# Reading a minibinder interface on uroporphyrinogen-III synthase

A methionine sits on a surface helix of uroporphyrinogen-III synthase from Winkia, its flexible, greasy side chain surrounded by leucines, alanines and a valine. A 79-residue minibinder is modelled against this patch. The structures and binding outcomes that follow all come from computation, not from experiment.

The target: MLAVLTASSDRALARDLARLAPCEVAAAPLTEQVGLPFRLPERDFDWIFFTSARTLQFLGEDGRASVRNSSARIASVGPATTRALHREGLTADLEPANHSAAGLVASLMLLSRPGQNAWLPGSAKAKPTLATGLSNLGITPTRTAVYDTIPVGELPTEYECADVVAITSASAASALADLMVPAPPVVTIGAPSRKAALDAGLTVLDSATEPTAAGLAQSLERVSKKFH

The starting binder: SDEEEEDDGGKDLEFVDDDMNEPIRDAFVAEMKARPGPLELLAEAKARILALNPNLTPEELKKVDDFFQEALDMYLASQ

Predicted starting complex, target first:
């Protein structure tokens, strides 16, 4: 059985899955991120929210300098984003126990005060969950799209003989359905990617119980019985 | 922390709508477990939601009450 992971082969996830999986693993992304033109907001904020390390990349030097010069507190969605902030000389003032938009909202339910303003730089494809949750808390969100995630222009050769694809994001699920007809069956890393895979008409064989290489490896183990 | 970070979102979150977001409740319980004084923090969060929404219908008030009661029950069950 050949499994193909929807991530770059130089990522820890790809390396760890190749080590843990009961099958051959190849890796190539089905999406790419592209920077978008944007304007820095002309106001002060109480909070700046980072839901991905990619945001720091696509803010550019001027955007990152604006963040460093701000008196705003910084909210990070999770450890990977917090590490990216630290590499840029920034410190996360808040990191939720649950590493998600829901976790950020829940943290602010406990810690924020009404009447505050928040800047949400991020993906053009960001769902309204965080902005809506902050608004319900009396925190006025300002969204700025600084990058987008789009399908790669051509199917990577790693996918030509794939028996199963390990989906790592909703955008990857959509891209697979667009790039391969018929698409191989999939395993998904978590609930958002499972929903996106089903909505895209993909055959979902299994979903990881935790969003990790170990979780995907266990999914591939359960699925491998179907391929001998 | 792995490759699946929040960048494609989920469903809309509204505390006073008919379909309260179960992921927010579960995440709130996780915050209660991670912090000192979780019962006081729950009470403060509920008070803030009610103060921000002074014109809730009785049905909407029940949804807010149910959200925080369920969070409390889940927290206590996990101790």

At the start, the binder's F28, A45, F67 and F68 gather around that methionine, the target's M109. Each trial makes one or two substitutions in the baseline, the best design so far, and only an improvement is carried forward.

## Helix 1 and the loops at the rim

The binder's E6, in helix 1, grazes the target's A101, and its loop residue G10 grazes the target's K127. What do E6→N and G10→Y together do to the interaction? They are predicted to loosen it greatly, leaving no reliable pose. A bulky tyrosine may not fit a turn made by glycine, but the two substitutions cannot be judged separately.

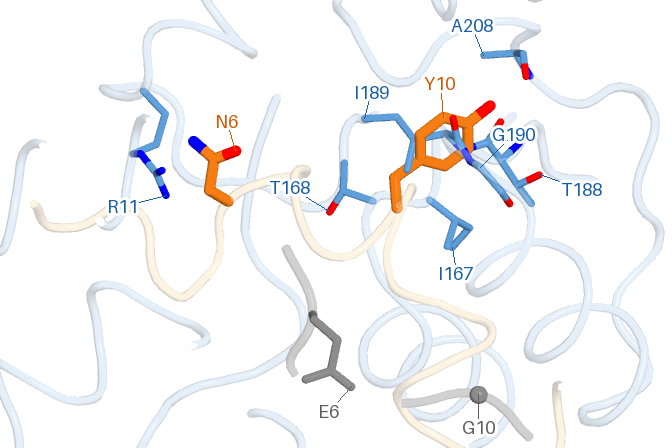
E6→N and G10→Y laid onto the baseline pose, with old side chains gray, new ones orange, and target residues including R11, I167 and I189 blue. Only one of the repeated predictions is pictured each time, with dashes for its possible hydrogen bonds; only those that persist from model to model count as bonds in the text.

The binder's R35, in the loop after helix 2, rests against the target's L111. Is there any binding penalty from R35→Q? Yes, a large predicted one, and the binder can no longer be placed with confidence. Glutamine is shorter and uncharged, so arginine's reach or charge probably helps secure this edge.

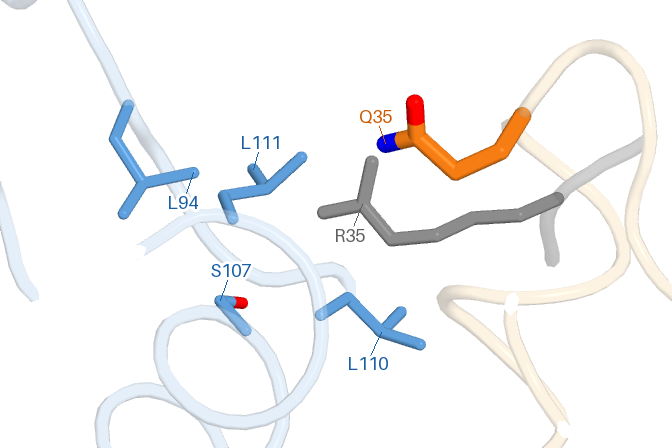
R35→Q beside the target's L94, S107, L110 and L111.

In helix 1, the binder's E4 has no lasting contact with the target. Is E4→H harmful or helpful? Neither, according to the prediction. The pose shifts and the histidine lies against the target's P211, hydrogen bonding to its backbone, but this contact outside the main patch seems to add little.

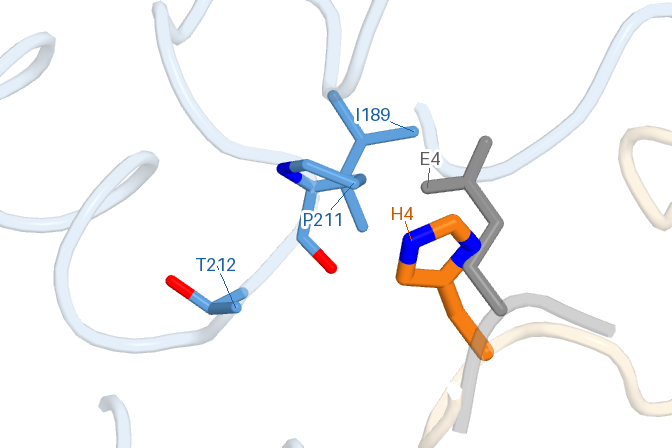
E4→H near the target's I189, P211 and T212, with the old binder laid onto the new pose.

## The loop beside the hydrophobic patch

The binder's F15 leans on the target's V105 and N136, while its P36, in another loop, makes no steady contact. What do F15→G and P36→G mean for target engagement? Weaker engagement is predicted. In a shifted pose, G15 only brushes the target's K127 and A170. The binder's M20 picks up the target's T129, and its L52 leaves the target's G138. The missing ring, floppier loops or both could be responsible.

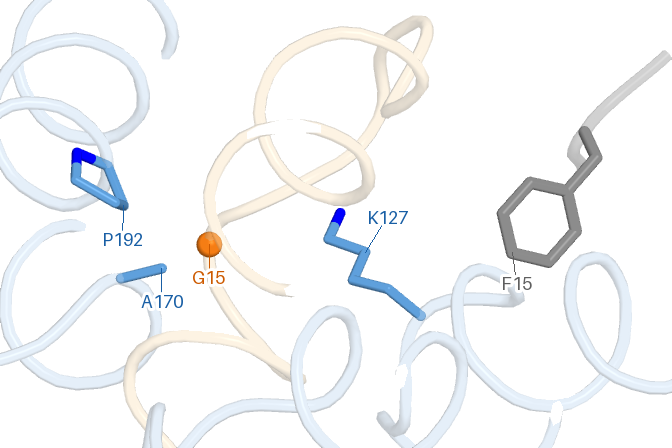
F15→G with the target's K127, A170 and P192, the old binder laid onto the new pose.

The binder's D19, in the loop before helix 2, has no regular partner on the target. What does D19→L do to the interaction? It tightens the modelled interaction greatly, and this variant becomes the baseline. The pose shifts, and leucine lightly touches the target's V105, M109, G133, N136 and L137. With contacts so light, part of the gain may come from removing a charge that is costly to bury beside a mostly nonpolar surface.

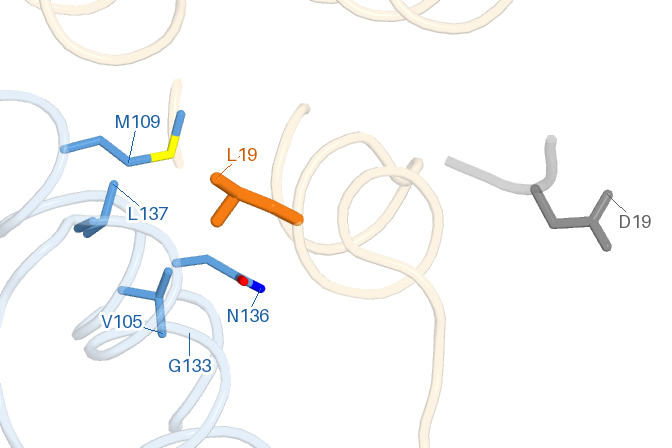
D19→L among the target's V105, M109, G133, N136 and L137, with the old binder laid onto the new pose.

## Helix 2 and its neighbours

On helix 2, the binder's E31 hydrogen bonds to the target's S107 and the backbone of A97, and lies against P96, A106, S107 and L110. Does E31→D carry a binding penalty? Yes, a penalty is predicted. Aspartate keeps both hydrogen bonds and adds one to the S107 backbone, but gives up P96 and A106. The pose shifts, and the binder's A27 loses the target's A102. In this baseline, the shorter reach seems to force an adjustment that added packing on the target's M109 does not repay.

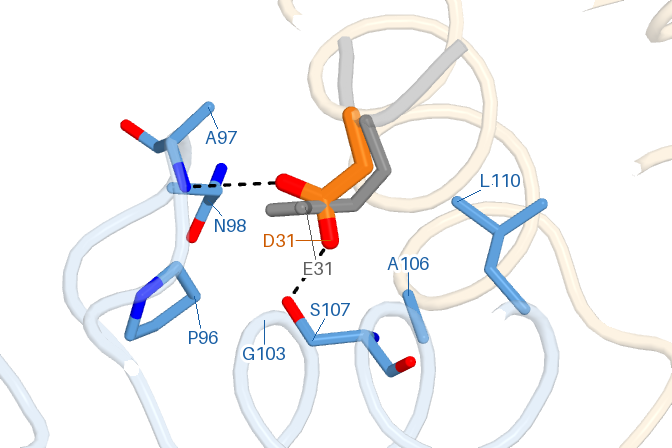
E31→D facing the target's P96, A97, A106, S107 and L110.

Back in the loop, the binder's F15 now rests on the target's N136, and its L19 skims the patch around the target's M109. Are F15→G and L19→I harmful or helpful together? Apparently neither: predicted binding is about the same. The G15 backbone hydrogen bonds to N136, and isoleucine settles against the target's G133 and N136. The ring may be dispensable once position 19 is hydrophobic, though the two effects could also cancel.

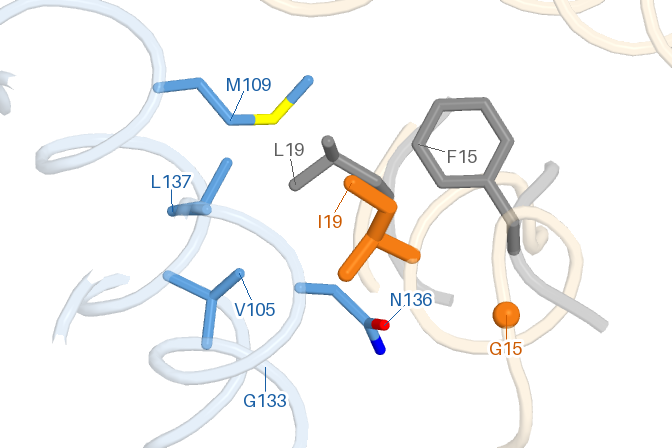
L19→I and F15→G near the target's V105, M109, G133, N136 and L137.

The binder's E31 still bonds to the target's A97 and S107, while its L41, in helix 3, just reaches the target's L110. How should E31→K with L41→I affect engagement? Far weaker engagement is expected, with no dependable pose. Lysine cannot accept hydrogen bonds as a carboxylate does, which is a plausible cause, although the branched isoleucine may also disturb helix 3.

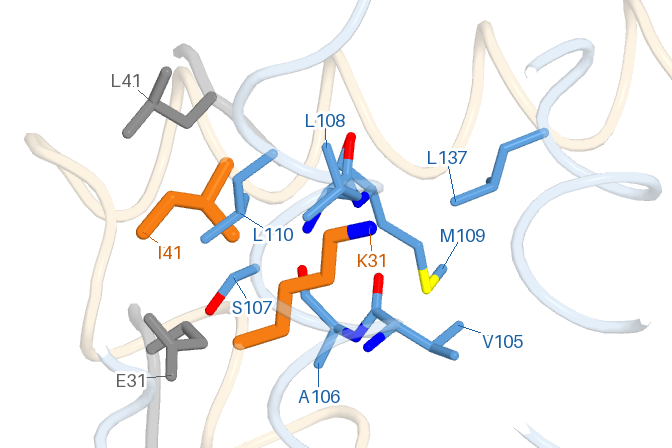
E31→K and L41→I laid onto the baseline pose, near target residues including A106, S107, M109 and L110.

The binder's F28, in helix 2, presses on the target's M109 and L110, and its I49, in helix 3, brushes the target's L137. What do F28→V and I49→Y do to the interaction? They are predicted to tighten it, and both join L19 in the baseline. Valine sits against the target's A106 and L110, while tyrosine only grazes N136. The binder's L19 now packs against the target's M109 and L137, and its L41 against the target's L111. A smaller residue at 28 may let its neighbours settle closer, but neither substitution is tested alone.

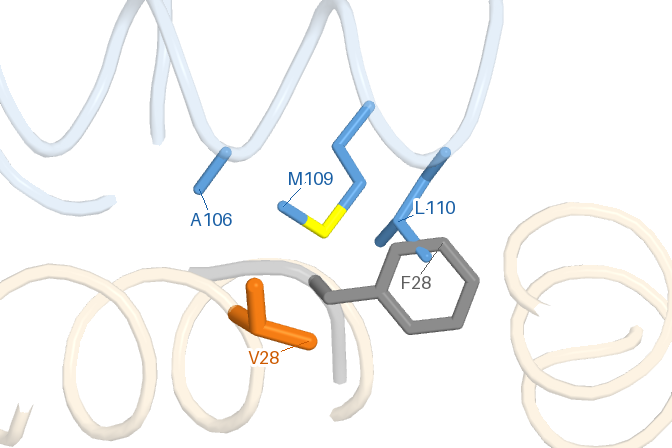
F28→V against the target's A106, M109 and L110.

## The polar margins

The binder's E6 now lightly touches the target's T51 and S52, and its loop residue E14 skims the target's K127 and T129. Is there a binding cost to E6→D with E14→S? None is predicted, and no bonus either. In a shifted pose, D6 meets the target's A170 and S14 has no steady partner. The binder's D7, F15 and D18 gain contacts too, yet these additions bring no clear benefit.

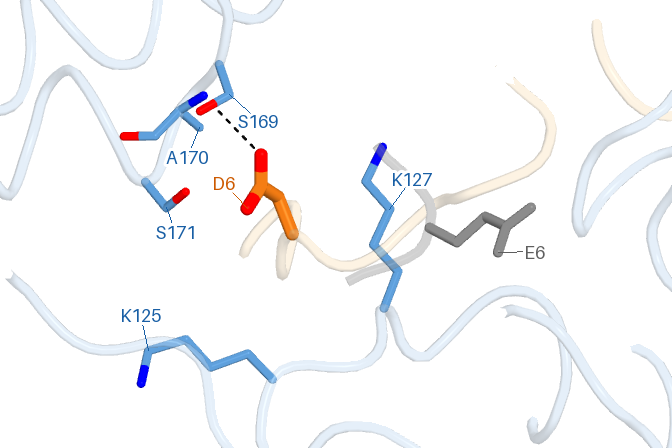
E6→D near the target's K125, K127, S169, A170 and S171, with the old binder laid onto the new pose.

On helix 2, the binder's small A27 fits against the target's N98 and A102, while its E14 again skims the target's K127 and T129. Do E14→Q and A27→N help or harm? They appear to harm predicted binding. Q14 brushes the target's T132 and N136. N27 keeps alanine's partners and hydrogen bonds to the target's N98 and G103 backbone. But the pose shifts: the binder's V28 and E31 lose the target's L110, and its L41 loses the target's L111. The pair seems to trade valuable hydrophobic packing for polar contacts.

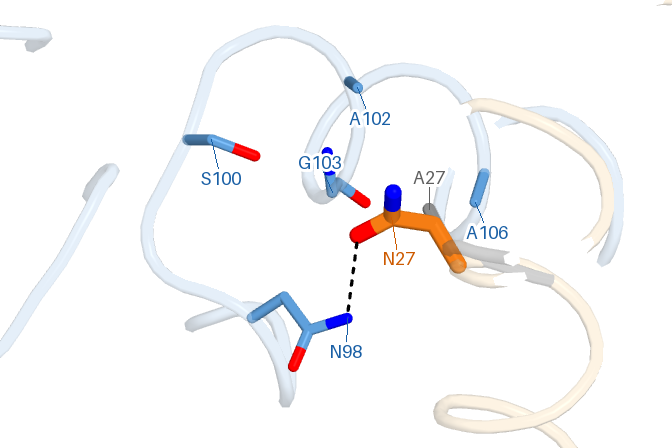
A27→N beside the target's N98, S100, A102, G103 and A106.

What happens to engagement when E14→S alone replaces that binder glutamate, with its light touch on the target's K127 and T129? Probably nothing, by the prediction. Serine makes no lasting contact, and as the pose shifts, the binder's F15 and D18 meet the target's N136 and T132, respectively. The glutamate at 14 seems to contribute little.

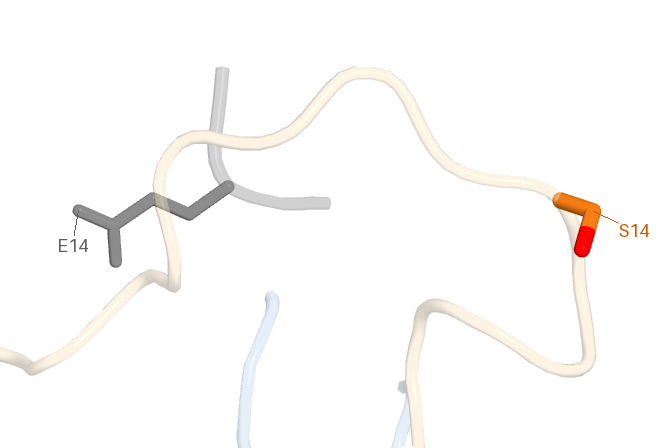
E14→S with the old binder laid onto the new pose and no target residue close enough to draw.

## Along helices 2 and 1

In the current baseline, the binder's E31 bonds to the target's A97 backbone and S107, and rests on S107 and L110. What does E31→D do to the interaction here? Nothing notable; the modelled interaction holds. Aspartate keeps both bonds but leaves L110, and in the shifted pose the binder's R35 and E6 gain hydrogen bonds to the target's S107 and S171, respectively. The same substitution carries a predicted cost before V28 and Y49 arrive, so tolerance for the shorter acid appears to depend on its surroundings.

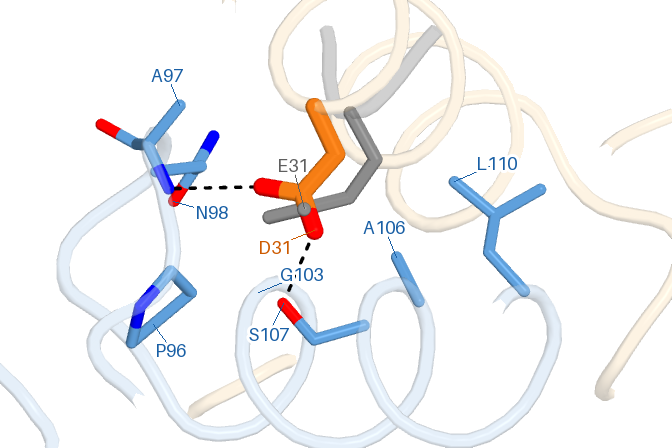
E31→D with target residues including A97, S107 and L110.

The binder's I24, on helix 2, nestles against the target's A102 and V105. Any binding penalty from I24→L? The computation shows none, and no gain. Leucine contacts the target's V105 and A106 instead, while the binder's L19 eases off the target's M109 and L137. Either aliphatic side chain seems to suit this nonpolar stretch.

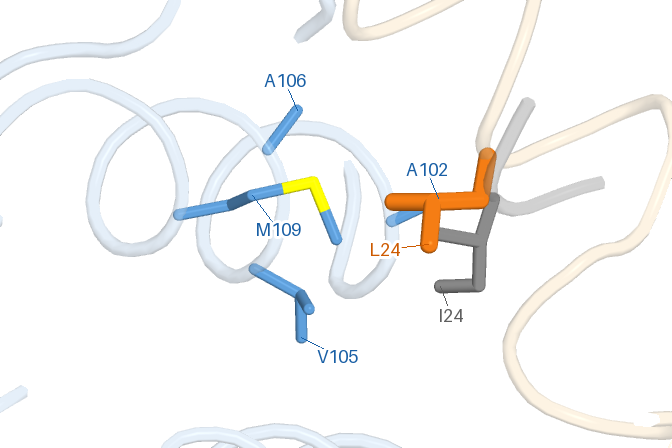
I24→L against the target's A102, V105, A106 and M109.

The binder's E4, in helix 1, still lacks a steady partner. Is E4→D helpful or harmful? Neither, as far as the prediction shows. Aspartate forms a salt bridge with the target's R54, and the binder's D8 reaches the target's S169 and S171. Water probably competes for such polar contacts, leaving little net gain.

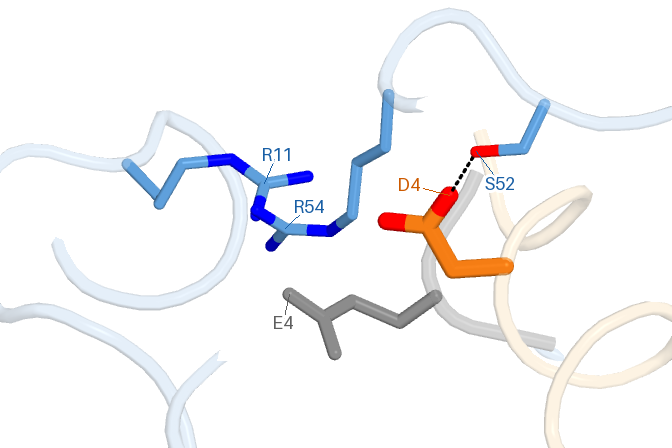
E4→D near the target's R11, S52 and R54.

## The whole interface

The best design carries D19→L, F28→V and I49→Y, and is predicted to bind far better than the start.

Its sequence: SDEEEEDDGGKDLEFVDDLMNEPIRDAVVAEMKARPGPLELLAEAKARYLALNPNLTPEELKKVDDFFQEALDMYLASQ

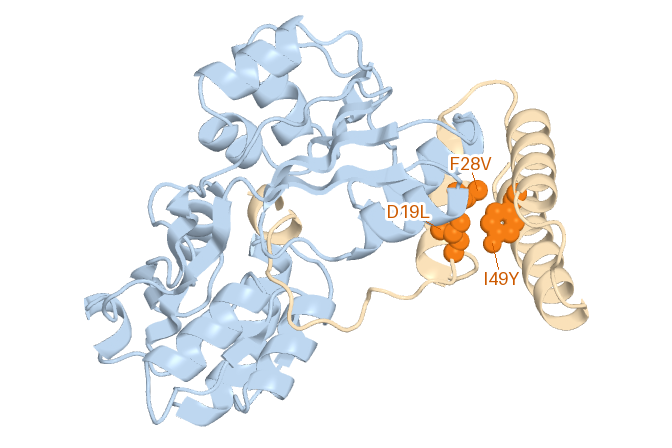
The whole final complex, with the target pale blue, the binder pale orange and side chains that differ from the start as orange spheres.

The predictions favor a binder that covers the target's M109, L110 and L137 with nonpolar side chains. That means leucine rather than aspartate at binder position 19, supported by L41, A45, L52, F67 and F68, with isoleucine or leucine nearby at 24. Valine at 28 is favored when paired with tyrosine at 49.

Around that core, they favor arginine at binder position 35 and an acid at 31 to bond with the target's A97 and S107, glutamate being the safer length. The binder's R48 also bonds to the target's backbone, though no trial varies it. Changes to avoid are R35→Q and the pairs E31→K with L41→I, E6→N with G10→Y, F15→G with P36→G, and E14→Q with A27→N. Extra polar contacts at the rim bring little predicted benefit, so the central hydrophobic packing should come first.